Side-chain changes in a nanobody directed at Trm112p-like protein

A leucine on a loop of Trm112p-like protein is the landmark of this site, with side chains from the nanobody's CDR1 and CDR2 gathered around it. All structures and binding outcomes here are computed predictions, and none comes from an experiment.

Target sequence: MINKDLLEIVACPETLQPLTEADGALIARVNAAIAGRTLTNVGGERVTEPIEGGLLREDGQIVYPIRDGIPVLLVDEGIAVPAA

Starting nanobody: EVQLVESGGGLVQPGGSLRLSCAASGRTSSINIMAWYRQAPGKGRELVAGINTRGTTRYADSVKGRFTISRDNAKNTLYLQMNSLRPEDTAVYYCVAQAIIPDSSGYRPRGMVLYWGQGTLVTVSS

Here is the predicted structure of the unmutated complex.
């Protein structure tokens, strides 16, 4: 479960940048890349399951997946934002 | 589970120094970020400083050059050295840990949780 108060506090585990909830367009682009089997995470593993949401890093370059309502805030699980 | 206990707050004159400590216990290997937040009367909480497991730090602009965050990994203790204190630094300071919850197998992360300390009051009187 993600609420707005929590979002004000959570940070990227690598850079400590703030995170915001990714919009639906970004999630759709990530899920399209997953479906196309073209997406690997920062840790080098292929991402095979769609994500229900994500937390976007302030610089716009990394999104951390939300799975089962839970943010996955590990460096290796970060996903580079696909080009628009 | 993680427990955080802050200490070191108190009353100090402007220009003075204080060092805050935050002792972490429990499942501390799951912590990926520790941070200090503060809340002044009538204001929201704001980040003061954070540090990750690799030693990367981030500071609020208002404290850069005056405050130093550090971590003693052997003692699982977070520190905040506050120098050149100003009346506007008066606040309750909270230790915060961002920690990862593993999945049922114990091998993969499944999510995160935040742990908060009880806070320690710093008063800078002019």
């Amino acid at each position: 479960m993600i609420n707005k108060d929590l979002l004000e506090i959570v940070a990227c585990p690598e850079t400590l940048q703030p995170l915001t909830e990714a919009d639906g367009a970004l999630i759709a682009r990530v899920n399209a890349a997953i479906a196309g089997r073209t997406l690997t995470n920062v840790g080098g593993e292929r991402v095979t399951e769609p994500i229900e949401g994500g937390l976007l890093r302030e610089d716009g370059q990394i999104v951390y997946p939300i799975r089962d309502g839970i943010p996955v805030l590990l460096v290796d699980e970060g996903i580079a934002v696909p080009a628009a | 589970e993680v427990q955080l206990v802050e200490s070191g707050g108190g009353l100090v004159q402007p220009g003075g120094s204080l060092r805050l400590s935050c002792a972490a216990s429990g499942r501390t290997s799951s912590i990926n970020i520790m941070a200090w937040y503060r809340q002044a009367p009538g204001k929201g909480r704001e980040l003061v400083a954070g540090i990750n497991t690799r030693g990367t730090t981030r500071y609020a602009d208002s404290v850069k050059g005056r405050f130093t965050i550090s971590r003693d990994n052997a003692k699982n203790t977070l520190y905040l050295q506050m120098n050149s204190l100003r009346p506007e630094d008066t606040a309750v300071y909270y230790c915060v840990a961002q920690a990862i919850i593993p999945d049922s197998s114990g091998y993969r992360p499944r999510g995160m949780v935040l742990y908060w300390g009880q806070g320690t009051l710093v008063t800078v009187s002019s």

Numbering is sequential along each chain and follows no antibody scheme. The landmark is target Leu16, which in the starting model meets binder Ile33, Thr56 and Arg58. The same target loop offers its backbone to binder Asn52 and Gln98 for hydrogen bonding. Beside it, CDR3 covers a hydrophobic surface formed by the target's helical Leu6 and Ile9 and its loop residues Val10, Pro71, Leu73 and Leu74. Each variant is made from the current lead and compared with it, beginning with this starting design.

1. Arg108Tyr and Pro109Ala, both in CDR3, are together predicted to impair binding. In the current lead, Arg108 forms a salt bridge with target Glu45 and Pro109 rests on target Leu74. The variant cannot be placed reliably on the target. Loss of the charge or of the rigid proline ring could be responsible.

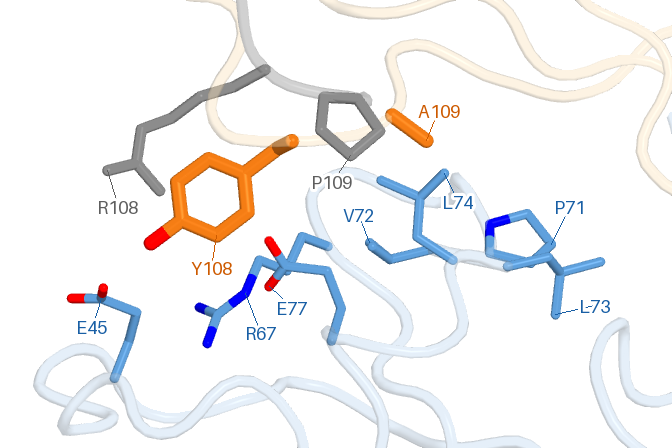
Arg108Tyr and Pro109Ala, with old side chains in gray, new ones in orange, and target residues including Glu45 and Leu74 in blue. The close-ups each come from a single predicted structure, whose polar contacts are dashed; the text counts only contacts that most of the models share.

2. Ile33Val in CDR1 with Leu114Tyr in CDR3 is expected to give a weaker binder. Ile33 lies against target Ala11, Pro13 and Leu16, and Leu114 against target Leu6 and Ile9. No dependable complex emerges. One change trims a hydrophobic side chain while the other adds a bulky ring, and either might spoil the fit.

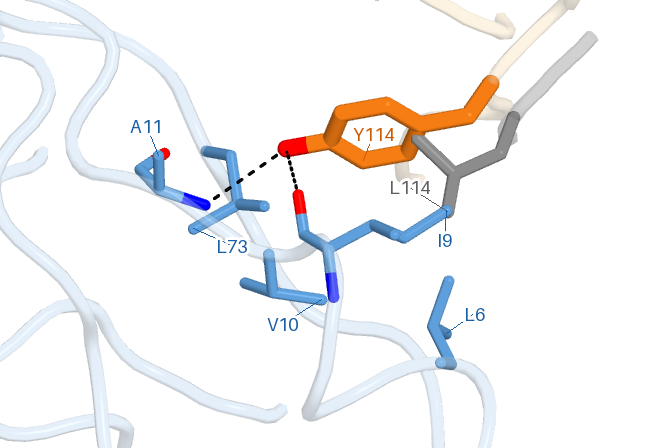
Leu114Tyr beside target Leu6, Ile9 and Val10.

3. Thr56Val in CDR2 is predicted to be neutral, and the current lead stays. Threonine contacts target Leu16, whereas valine leans on the neighbouring Thr15. The two side chains are nearly the same shape, so the result suggests that the hydroxyl contributes little.

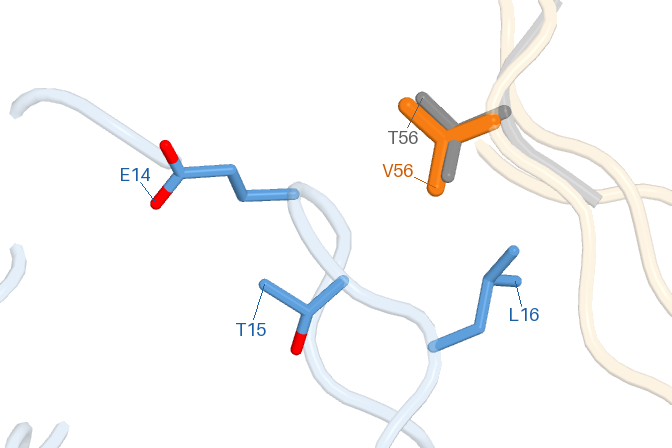
Thr56Val with target Glu14, Thr15 and Leu16.

4. Pairing Gln98Ser with Leu114Tyr in CDR3 is predicted to be deleterious. Gln98 hydrogen-bonds to the backbone of target Ala11 and Leu114 sits against the target helix, but the variant's position is uncertain. Serine may be too short to reach that backbone, although the tyrosine, shared with variant 2, could equally be the cause.

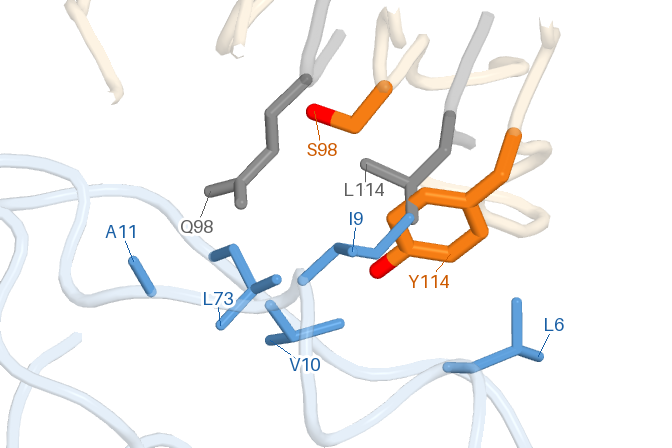
Gln98Ser and Leu114Tyr near target Leu6, Ile9 and Ala11.

5. Gln98Trp alone is predicted to impair binding. The glutamine amide that reaches target Ala11 gives way to a large, rigid indole, and the model no longer settles on a binding mode. There may be too little room for the ring so close to the target backbone.

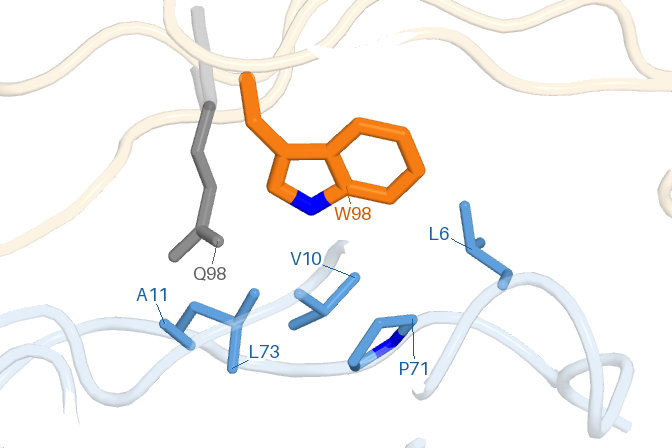
Gln98Trp among target Val10, Ala11, Pro71 and Leu73.

6. The variant carrying Asn32Phe in CDR1 and Ile51Tyr in CDR2 is expected to be a weaker binder. Asn32 touches target Pro13 and hydrogen-bonds to the backbone of target Leu73, while Ile51 only grazes target Leu16. Neither new ring can be located with confidence. The pair may remove a polar contact, disturb the nanobody's own packing, or both.

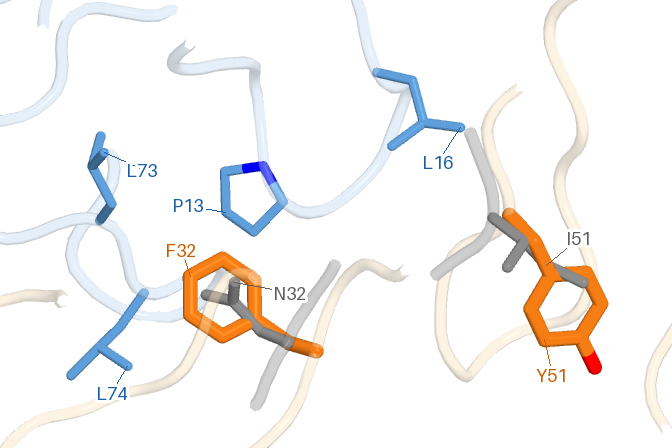
Asn32Phe and Ile51Tyr with target Pro13, Leu16 and Leu73.

7. Arg58Tyr in CDR2 is predicted to be deleterious. The arginine lies along target Leu16 and Pro18, and with tyrosine there is no trustworthy docked structure. A long, flexible side chain can probably follow this surface in a way that a stiff ring cannot.

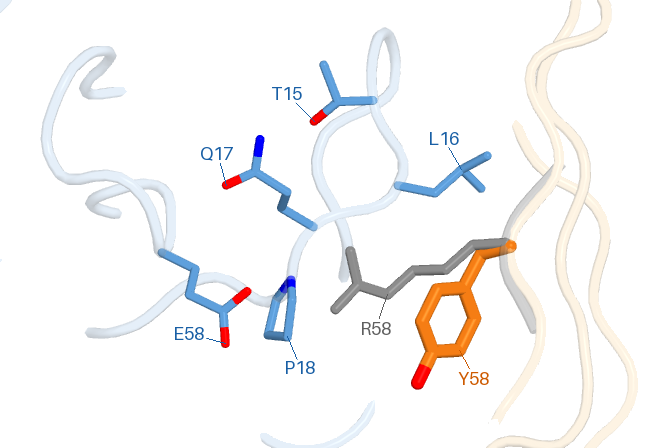
Arg58Tyr, laid onto the earlier design's pose, near target Leu16, Gln17 and Pro18.

8. With Asn52His in CDR2, the nanobody is expected to be a weaker binder. Asn52 hydrogen-bonds to the backbone of target Pro13 and Glu14, while the histidine's contacts remain unresolved. Histidine can form hydrogen bonds too, but its larger ring presumably presents them at an unsuitable distance or angle.

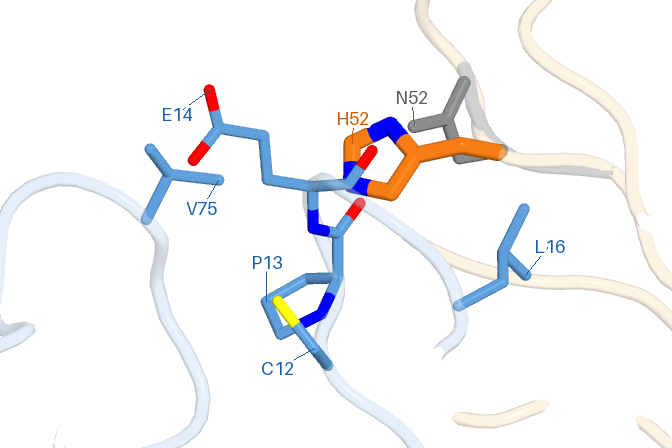
Asn52His, superimposed on the earlier design's pose, beside target Cys12, Pro13 and Glu14.

9. Gln98Ile is predicted to impair binding, so the starting design remains the current lead. An isoleucine side chain cannot hydrogen-bond to target Ala11, and the complex is again poorly defined. Small polar, aromatic and aliphatic replacements have all appeared in poorer variants, which is consistent with a need for both glutamine's reach and its amide.

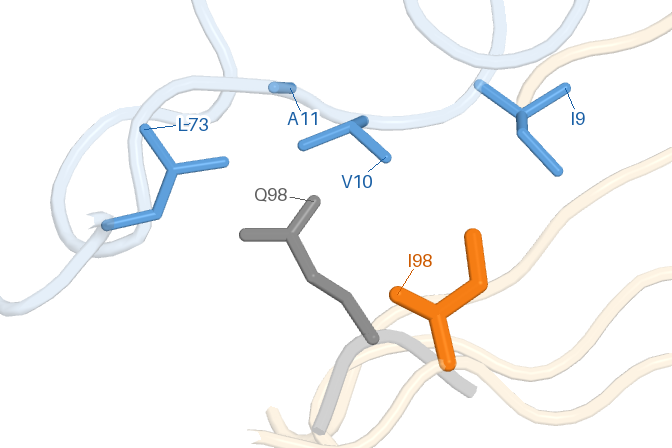
Gln98Ile with target Ile9, Val10 and Ala11.

10. Ile100Thr in CDR3 is predicted to improve binding, and this variant becomes the current lead. Threonine keeps isoleucine's contact with target Leu74. Elsewhere, binder Gln98 gains packing against target Val10, while binder Asn32 loses its hydrogen bond to target Leu73 and binder Met112 loses its packing against target Pro71. A smaller, more polar residue may let CDR3 settle differently, but these mixed shifts do not clearly explain the gain.

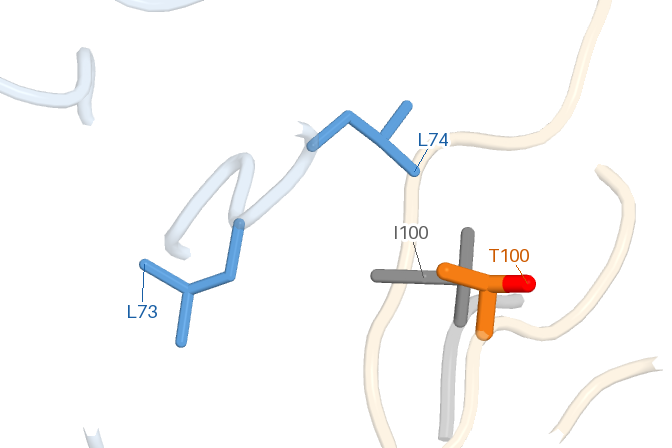
Ile100Thr next to target Leu73 and Leu74.

11. Asn32Tyr is predicted to be deleterious and is not kept. Asn32 now only brushes target Pro13 and Leu73, whereas tyrosine packs against both and hydrogen-bonds to the Leu73 backbone. Binder Asn52 also gains contact with target Leu16, but binder Thr100 loses its hold on target Leu74. That loss may outweigh the additions, so a richer set of local contacts need not mean a better interface.

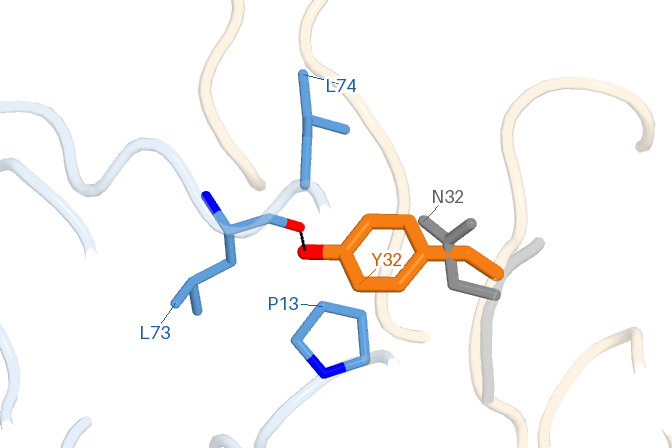
Asn32Tyr with target Pro13, Leu73 and Leu74.

12. Arg58Tyr, now on the Thr100 background, is predicted to impair binding severely. In the current lead, Arg58 hydrogen-bonds to the backbone of target Leu16 as well as lying against Leu16 and Pro18. The variant has no convincing placement, and tyrosine probably cannot supply both kinds of contact.

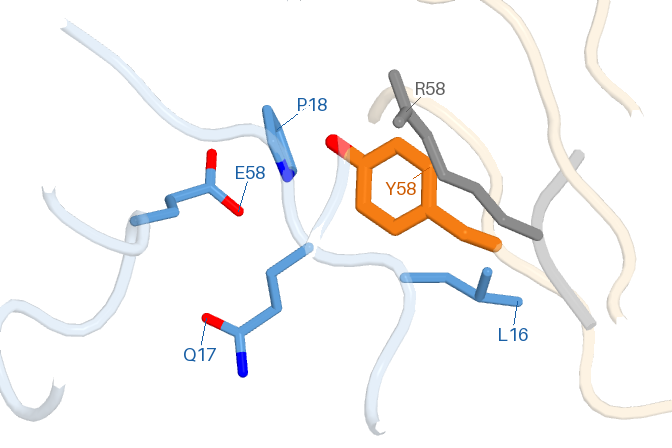
Arg58Tyr near target Leu16, Gln17, Pro18 and Glu58.

13. Combining Asn52Lys with Arg58Val is expected to give a far weaker binder. Both original side chains hydrogen-bond to the target loop's backbone, Asn52 at Pro13 and Glu14 and Arg58 at Leu16. The variant does not dock reliably. Lysine seems too long for the first role and valine too short for the second, though their shares cannot be separated here.

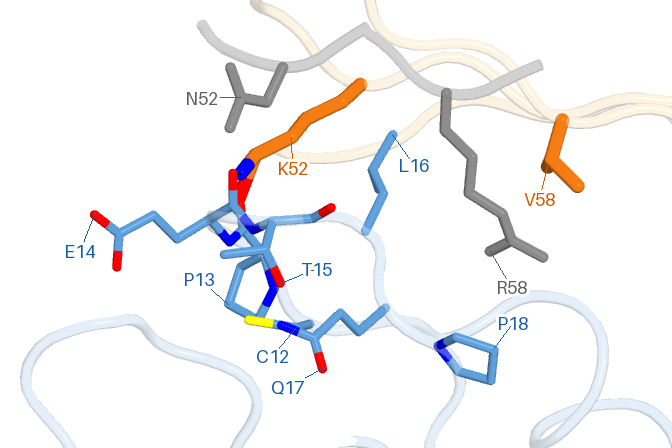
Asn52Lys and Arg58Val along the target loop from Cys12 to Pro18.

14. Thr56Ser together with Arg58Tyr is predicted to be strongly deleterious. Thr56 and Arg58 both touch target Leu16 in the current lead, and the variant yields no credible contacts to compare. Arg58Tyr alone has a similarly large effect in variant 12, so little can be concluded about the serine.

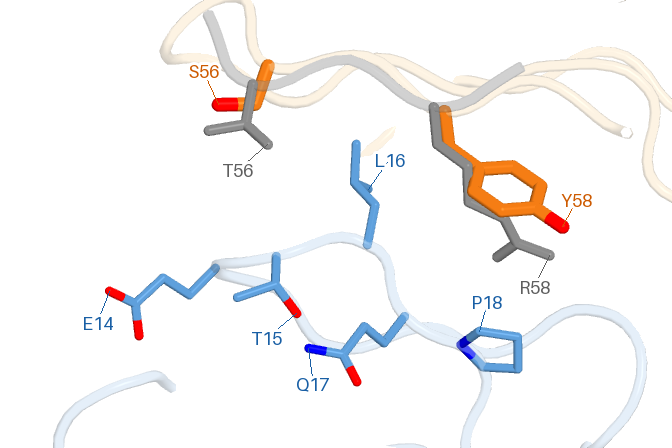
Thr56Ser and Arg58Tyr around target Thr15, Leu16 and Pro18.

15. Arg58Trp is expected to make a much weaker binder. Tryptophan offers ample hydrophobic surface to replace arginine's packing against target Leu16 and Pro18, yet no well-defined complex results. As with tyrosine, aromatic bulk appears to be a poor substitute for a flexible chain with a polar tip.

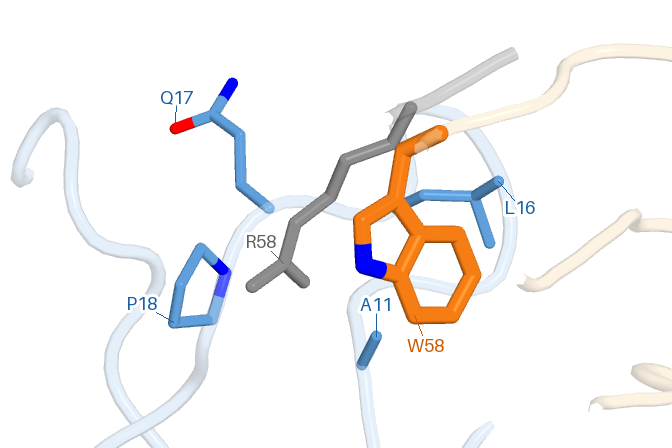
Arg58Trp with target Ala11, Leu16 and Pro18.

16. Arg58Val by itself is predicted to impair binding greatly, and the current lead keeps its arginine. Valine has no side-chain donor for the backbone of target Leu16, and the binding geometry becomes uncertain. Since a small replacement fares as badly as the large ones, the likely problem is loss of arginine's reach, hydrogen bonding or charge, beyond any crowding.

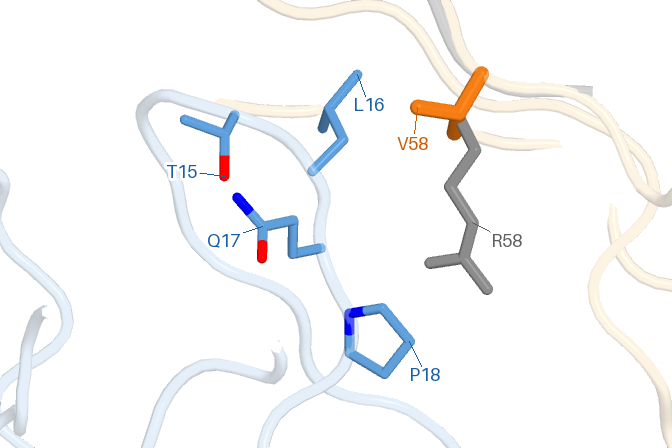
Arg58Val beside target Leu16, Gln17 and Pro18.

17. Met112Leu in CDR3 is predicted to improve binding greatly, and it joins Thr100 in the current lead. Methionine contacts target Leu6, Val10 and Leu73. Leucine keeps Val10 and Leu73 and trades Leu6 for Pro71. Its branched, less flexible side chain may fit this hydrophobic patch more snugly and give up less freedom on binding.

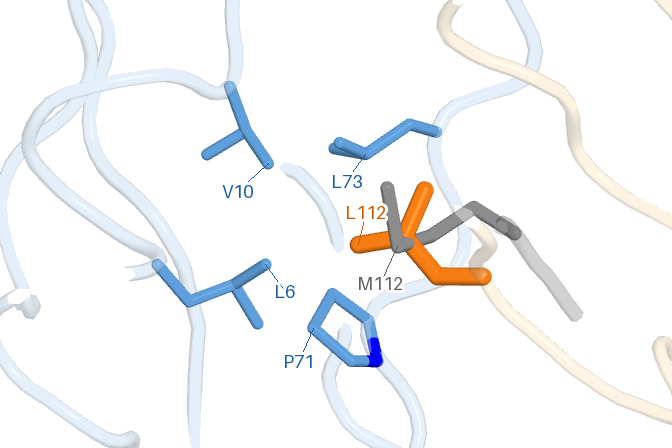
Met112Leu among target Leu6, Val10, Pro71 and Leu73.

18. Asn32Glu with Thr56Val is predicted to be beneficial, and both changes are carried forward. Where Asn32 only skims target Pro13, Leu73 and Leu74, glutamate packs against Pro13 and Leu74, perhaps thanks to its extra methylene. Val56 exchanges threonine's packing against target Leu16 for glancing contacts with Glu14, Thr15 and Leu16. The neutral result of variant 3 points toward Glu32 as the contributor, but the background differs and Asn32Glu is never tried alone.

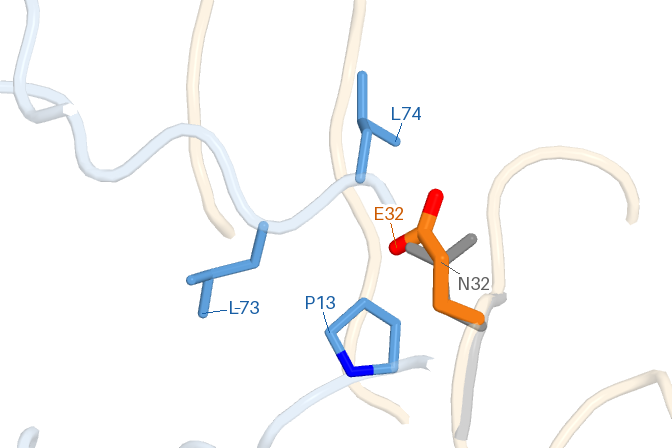
Asn32Glu with target Pro13, Leu73 and Leu74.

The best design of the series is variant 18, which carries Asn32Glu, Thr56Val, Ile100Thr and Met112Leu. Its interface is modelled with confidence, and it is expected to be a far stronger binder than the starting design.

Final nanobody: EVQLVESGGGLVQPGGSLRLSCAASGRTSSIEIMAWYRQAPGKGRELVAGINTRGVTRYADSVKGRFTISRDNAKNTLYLQMNSLRPEDTAVYYCVAQATIPDSSGYRPRGLVLYWGQGTLVTVSS

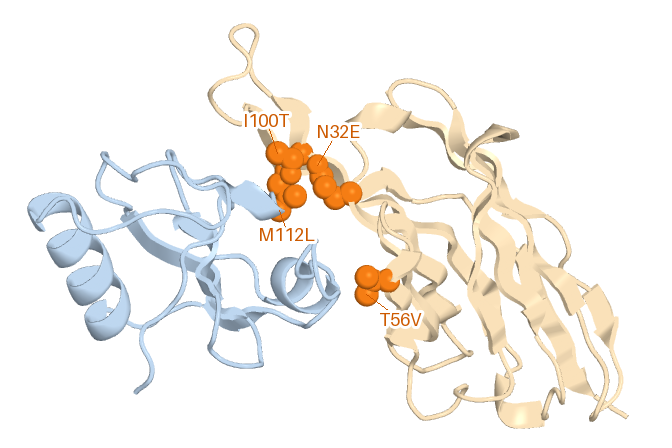
The whole final complex, with the target in pale blue, the binder in pale orange, and side chains that differ from the start as orange spheres.

Along the target loop from Ala11 to Pro18, the predictions favor polar side chains of just the length needed to reach the backbone. These are binder Gln98 for target Ala11, Asn52 for Pro13 and Glu14, and Arg58 for Leu16. Binder Ile33 adds hydrophobic packing against the same loop.

On the adjacent hydrophobic surface, they favor aliphatic residues of moderate size, most clearly binder Leu112 against target Pro71 and Leu73. Binder Leu114 covers target Leu6, Ile9 and Val10, with the untested framework residues Tyr37 and Trp116 also meeting Ile9. Near target Leu74, threonine is preferred to isoleucine at binder position 100, and glutamate appears to suit position 32. In the final model, binder Pro109 rests on target Val72 and binder Arg108 forms a salt bridge with target Glu49, though their separate worth is unknown. Binder position 56 accepts either threonine or valine.

The predictions argue against replacing Asn52, Arg58 or Gln98, and against adding aromatic bulk. Every variant that introduces an aromatic ring, alone or with another change, is expected to be a weaker binder.